The target is an Asp23/Gls24 family envelope stress response protein.

Target sequence: MEDNTMDFQNTDLRGGSLQISTEVIGKIARCAALEIDGVAEVSCGRQNKKLKDLLEASSIQSPVVVEMRDGTANITLNLMMSFGARIPAVAEKVQENVKNAVQNMTNVTVSRVNLVIAGLAETTAAEK

Starting minibinder sequence: SLELEPGRVVALILRTDDDGNRVVTPYIEDENGDIRMRTYRFAKDDEESEMRFIRAVKRRMAQN

Folding the sequences together gives this model.
Amino acid sequence: MEDNTMDFQNTDLRGGSLQISTEVIGKIARCAALEIDGVAEVSCGRQNKKLKDLLEASSIQSPVVVEMRDGTANITLNLMMSFGARIPAVAEKVQENVKNAVQNMTNVTVSRVNLVIAGLAETTAAEK
Amino acid sequence: SLELEPGRVVALILRTDDDGNRVVTPYIEDENGDIRMRTYRFAKDDEESEMRFIRAVKRRMAQN
Repeated sequence: MEDNTMDFQNTDLRGGSLQISTEVIGKIARCAALEIDGVAEVSCGRQNKKLKDLLEASSIQSPVVVEMRDGTANITLNLMMSFGARIPAVAEKVQENVKNAVQNMTNVTVSRVNLVIAGLAETTAAEK
Repeated sequence: SLELEPGRVVALILRTDDDGNRVVTPYIEDENGDIRMRTYRFAKDDEESEMRFIRAVKRRMAQN
């Protein structure tokens, strides 16, 4: 009589299956990071070849990397911090907000949120 | 004492290990473009030391 079937509360459709892609997790993580004062961009910034090779986990085209391990997410974010940011405090807030947002919206457990601070953004808003 | 090697900091990796300790890895580029890195570990209850170290790293990220 008892079923182990569970409805996923964070889907818009009850009958549909929810497949949590790393792309979806990455978009949630990016938005959550940008909510925190002190984060100027989610961006790899200026990376040369030597730095990219040493980091292994980063690419110029992918400022958010999500790796699934045993059903949990390991998220790496490349950030440009505002020049005046208190980096340890901002980093802690980013890590907490990203973890909470991903877990609340996808029901995927987040094991780690790693931050790569690729640089400091000037306060200039020089648009092209 | 924890001293950064000479050079410009081109990236800073922050993560938390399984025990809750903060793991901090600056990547430092010298004038020849060679990049060195060194990992520093700060206990989760020693936020003051981490903040002091990160402040030094931030100064090196701002230099050209």

Every structure and binding outcome described here is a computational prediction, not a measurement.

What does L14I do in the binder's first strand, where the leucine lies against target I117 and shares a backbone hydrogen bond with target L115? The variant ranks about level with the starting design, which remains the current lead. Isoleucine keeps both contacts and adds target A91, while binder M51 meets target R86, but the extra packing brings no predicted benefit.

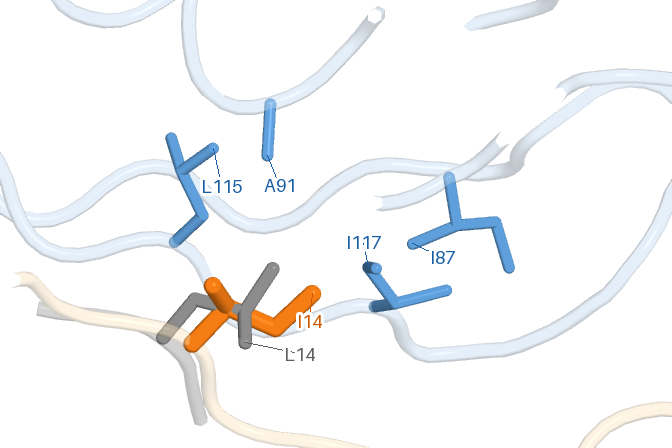
L14I, with the old side chain in gray, the new one in orange and target I87, A91, L115 and I117 in blue. In every panel, a dashed line is a polar contact in that particular model; the discussion ignores those that don't recur across predictions.

In the binder's helix, K58 hydrogen-bonds to the backbone of target F83 and A85 and rests against I87 and L120. How does K58R fare? Predicted binding is essentially unchanged, so lysine stays. Arginine preserves the positive charge but retains only the A85 bond and the L120 contact.

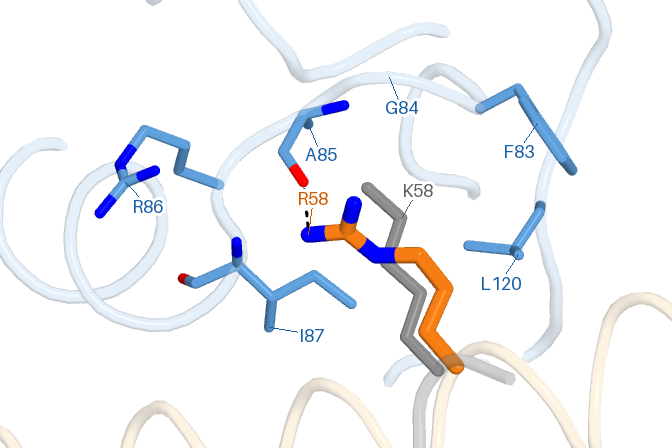
K58R beside target F83, A85, R86, I87 and L120.

Binder L12, in the first strand, meets target I117 through both side-chain packing and a backbone hydrogen bond. What follows from L12E? This mutation is expected to hurt and is dropped. The variant cannot be placed reliably on the target, so its contacts are unknown. A plausible cause is the cost of burying a charge against a hydrophobic surface.

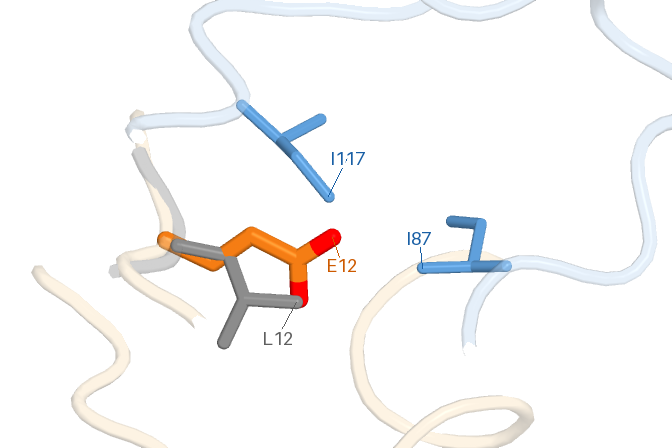
L12E superimposed on the earlier design's pose, with target I87 and I117.

How does M61F affect the binder's helix, where methionine sits against target I117, G119 and L120? The ranking hardly moves, and the current lead stands. The ring covers the same residues, while binder A62 loses touch with target F83. Added bulk seems to offer little here.

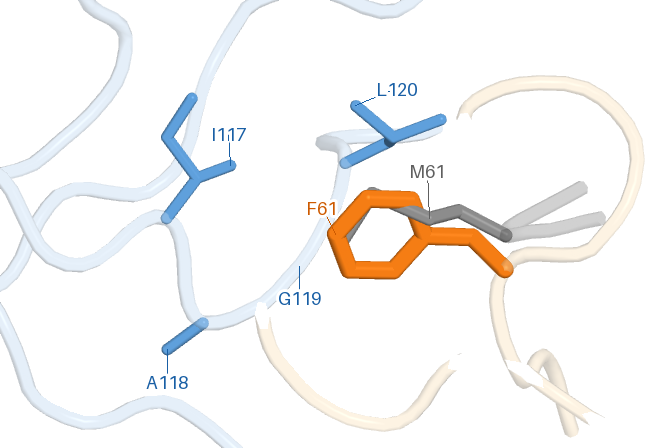
M61F alongside target I117, A118, G119 and L120.

And what if M61L puts a branched side chain on that same patch? It is expected to make no real difference, so methionine stays. Leucine reaches target G119 and L120 but not I117, which suggests that the position tolerates several hydrophobic shapes.

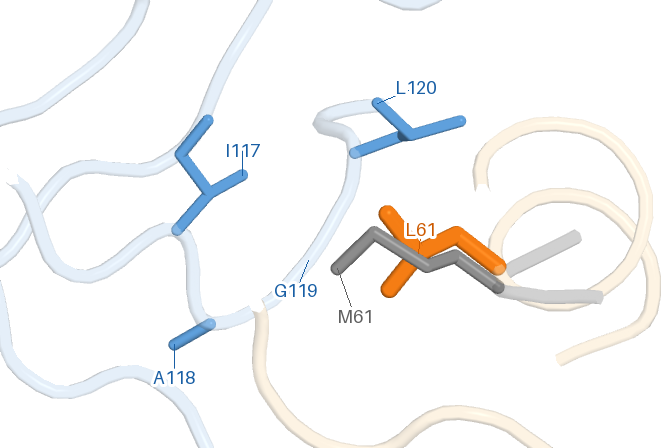
M61L alongside target I117, A118, G119 and L120.

Binder D18 forms a salt bridge from a loop to target R112. What is the effect of D18Q? The variant ranks about the same and is not carried forward. The neutral glutamine makes no lasting contact with the target, so the bridge probably contributes little in this design.

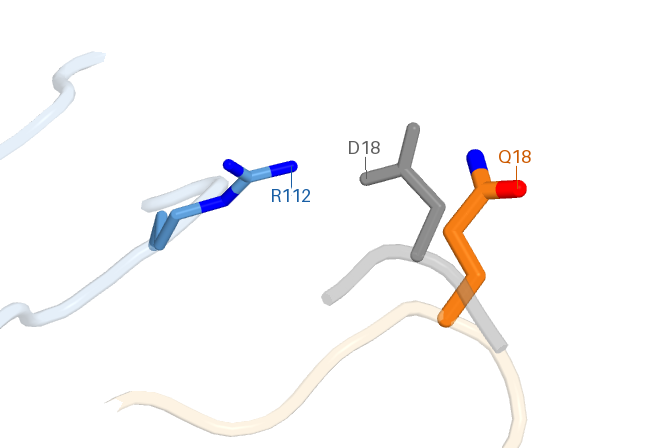
D18Q with target R112.

In the binder's third strand, I35 nestles against the target's helical residues K50, L51 and L54. Does I35V change the ranking? Not appreciably, and isoleucine is retained. Valine, smaller by one carbon, touches the same residues and apparently covers them well enough.

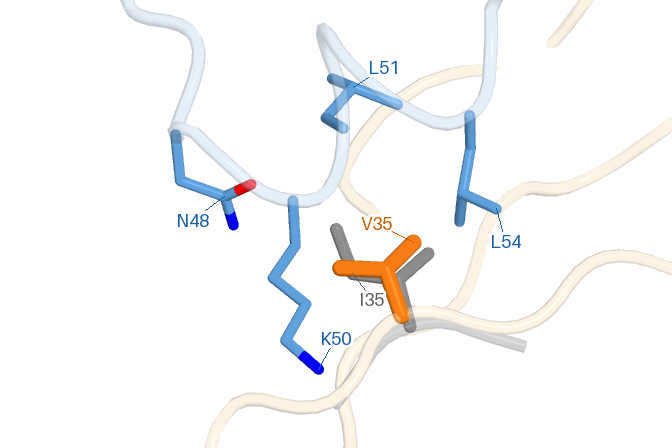
I35V near target N48, K50, L51 and L54.

What about V10M in the binder's first strand, where valine touches target L51? Binding is predicted to be much the same, leaving the current lead in place. The longer methionine still lies against L51 and finds no new partner.

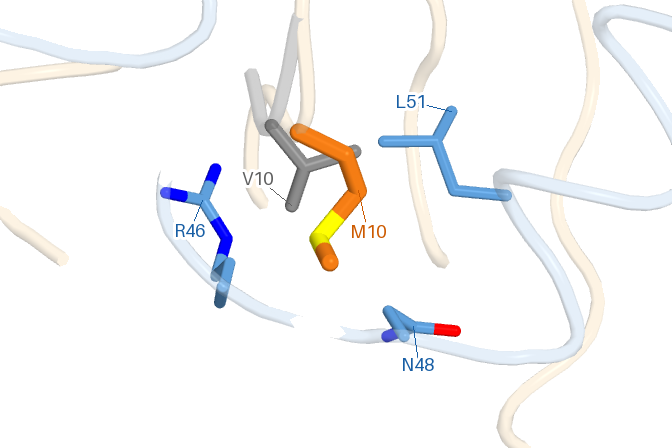
V10M near target R46, N48 and L51.

K58E reverses the charge of the binder's helix lysine, which bonds to the backbone of target F83 and A85 and contacts I87 and L120. How does it compare? The variant is predicted to bind far more tightly and becomes the current lead. Glutamate forms a salt bridge with target R86, accepts a hydrogen bond from the I87 backbone and packs against both residues. Elsewhere, the backbones of binder T16 and D17 bond to target R112, and binder R15 no longer sits close to that like charge. Since lysine and arginine rank alike here, the likely explanation is that a negative charge complements R86 as neither of them can.

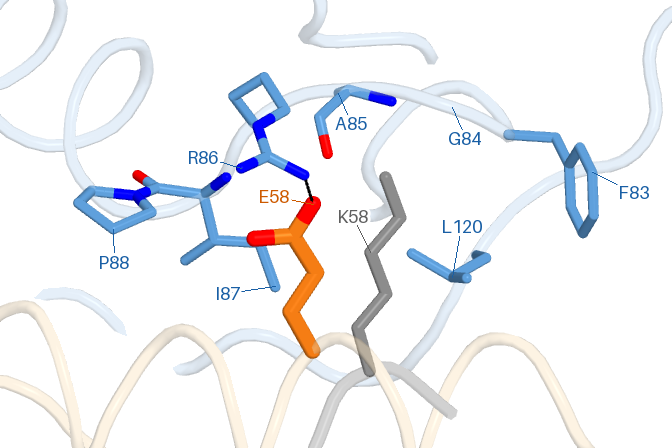
K58E among target F83, A85, R86, I87 and L120.

With E58 in place, binder L14 still bonds to the backbone of target L115 and rests on I117. What does L14I do in this setting? It ranks far worse, and leucine stays. Isoleucine holds the local contacts, but the hydrogen bonds from binder E58 to target I87 and from binder D17 to target R112 vanish, and binder R15 again approaches R112. Branching next to the backbone may shift the binder enough to disturb the arrangement that comes with E58. A mutation that is neutral in one design can be costly in another.

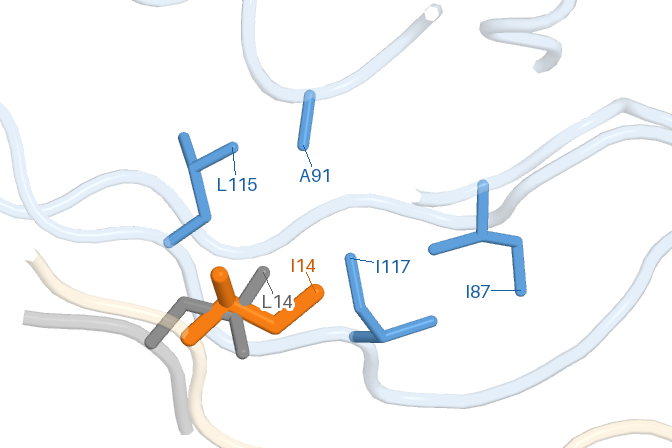
L14I with target I87, A91, L115 and I117.

The backbone of D17, in the binder's first strand, bonds to target R112, and E29, in its second, hydrogen-bonds to target N48. What happens with D17N and E29D together? The pair is predicted to bind more weakly and is set aside. Each new residue only grazes its former partner, and binder M61 loses target L120. Aspartate may be too short to hold N48, but the effects of the two mutations cannot be separated.

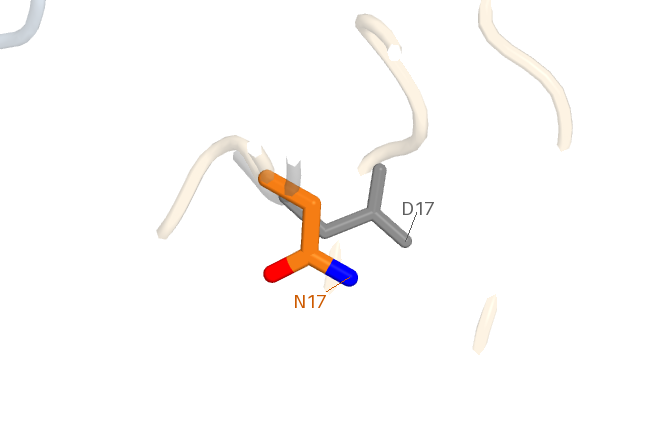
D17N, with no target residue near enough to be drawn.

Binder D34, in the third strand, makes a salt bridge with target K50. Where does D34A rank? It ranks worse than the current lead, so aspartate stays. Alanine has no stable target contact, binder D17 loses its bond to target R112, and binder M61 leaves target I117. Removing the charge pair probably loosens the hold on the target's helix.

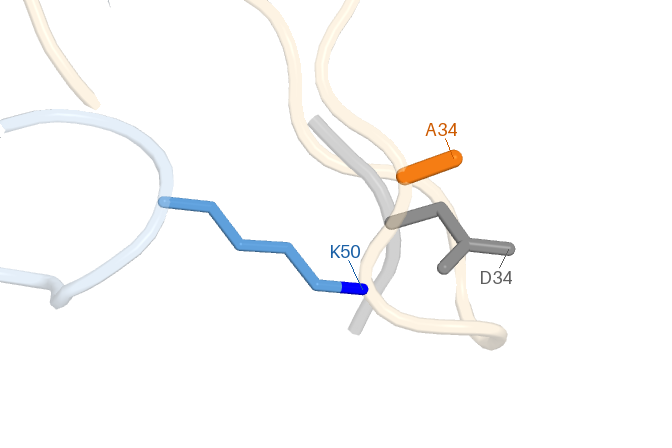
D34A with target K50.

What comes of E50Y, at a position in the binder's helix that has no consistent contact with the target? The mutation is expected to help and joins E58 in the current lead. Tyrosine only brushes target P88. Meanwhile binder L12 gains packing with target I87, and binder I13 with target I60, although binder D17 loses its bond to target R112. The ring's light contact hardly explains the gain, which may come from better seating of the first strand.

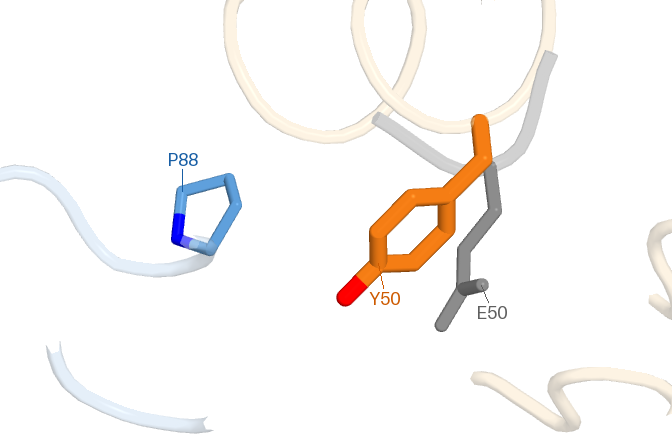
E50Y beside target P88.

In the current lead, binder L14 meets the target through its backbone bond to L115. How does L14F turn out? Binding is predicted to be far weaker, and the mutation is rejected. Phenylalanine keeps that bond and presses against target I87 and I117, but binder L12 loses I87 and binder E29 loses its bond to target N48. The large ring may displace its neighbours, another sign that this site is sensitive to shape.

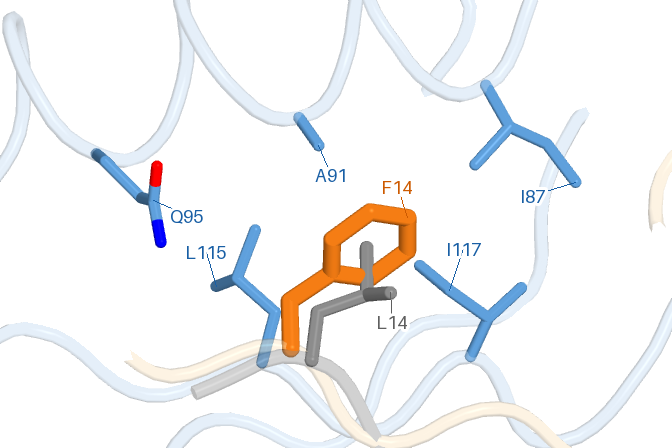
L14F among target I87, A91, Q95, L115 and I117.

Binder R15, in the first strand, lies against target N114, while M37, in the third, has no persistent target contact. What do R15H and M37R do together? The variant ranks better and becomes the current lead. Histidine hydrogen-bonds to target R112 and packs against R112 and N114, whereas R37 merely skims target L54 and S58. Binder E58 regains packing with target R86, although binder I13 loses target I60, and binder T16 and D18 lose their links to R112. A mostly neutral histidine plausibly suits the neighbourhood of R112 better than arginine does, but neither mutation is tested alone, so the credit belongs to the pair.

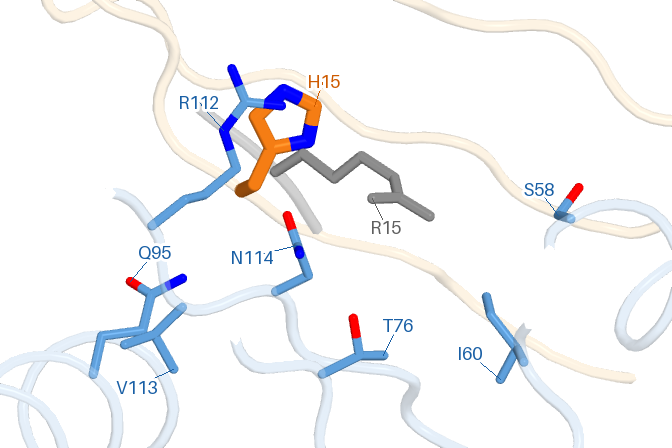
R15H with target residues including R112, V113 and N114.

What is the result of D34H, at the binder's third-strand aspartate that pairs with target K50? It is expected to hurt greatly and is not adopted. Histidine finds no stable partner, and a new hydrogen bond from the backbone of binder G33 to K50 evidently does not compensate. As with alanine, the missing negative charge is the likely cause.

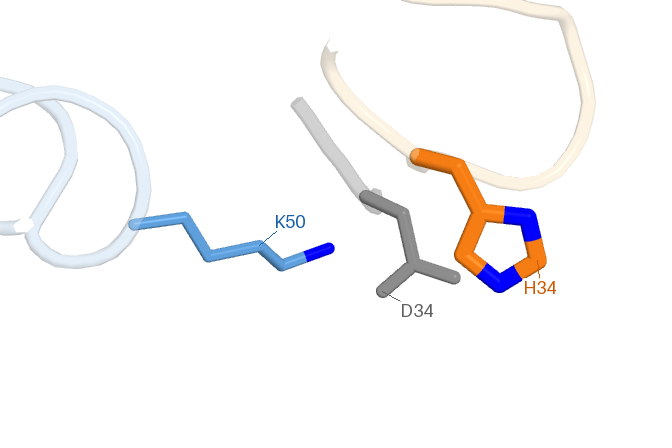
D34H with target K50.

The best design overall carries R15H, M37R, E50Y and K58E. It ranks far better than the start, and its interface is predicted with confidence.

Final sequence: SLELEPGRVVALILHTDDDGNRVVTPYIEDENGDIRRRTYRFAKDDEESYMRFIRAVERRMAQN

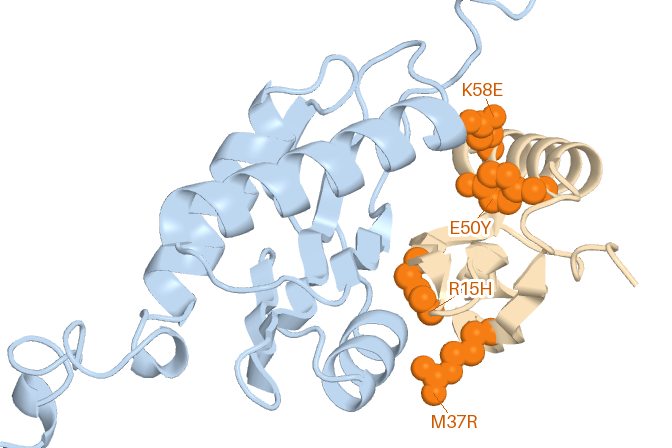
The final complex, with the target in pale blue, the binder in pale orange and the side chains that differ from the start as orange spheres.

The predictions favor a binder whose first strand pairs with the target's strand, with binder L12 and L14 bonding backbone to backbone with target I117 and L115. Leucine suits both positions. Glutamate at 12 is best avoided, as are isoleucine and phenylalanine at 14 once E58 is present.

They also favor acidic side chains at binder position 58, facing target R86, and position 34, facing target K50. A positive charge at 58 or loss of the acid at 34 ranks worse, whereas the bridge from binder D18 appears dispensable. Tyrosine is preferred to glutamate at binder position 50, near target P88. The evidence for adopting binder H15 and R37, and for keeping D17 and E29, applies to each pair jointly.

Around these anchors, the modelled interface is largely hydrophobic: binder V10, Y27 and I35 cover the target's helix around L51, binder M51 and I54 meet target P88, and binder M61 lies along target I117, G119 and L120. Positions 10, 35 and 61 tolerate the hydrophobic alternatives tried in the starting design, though such tolerance can change as the rest of the interface does.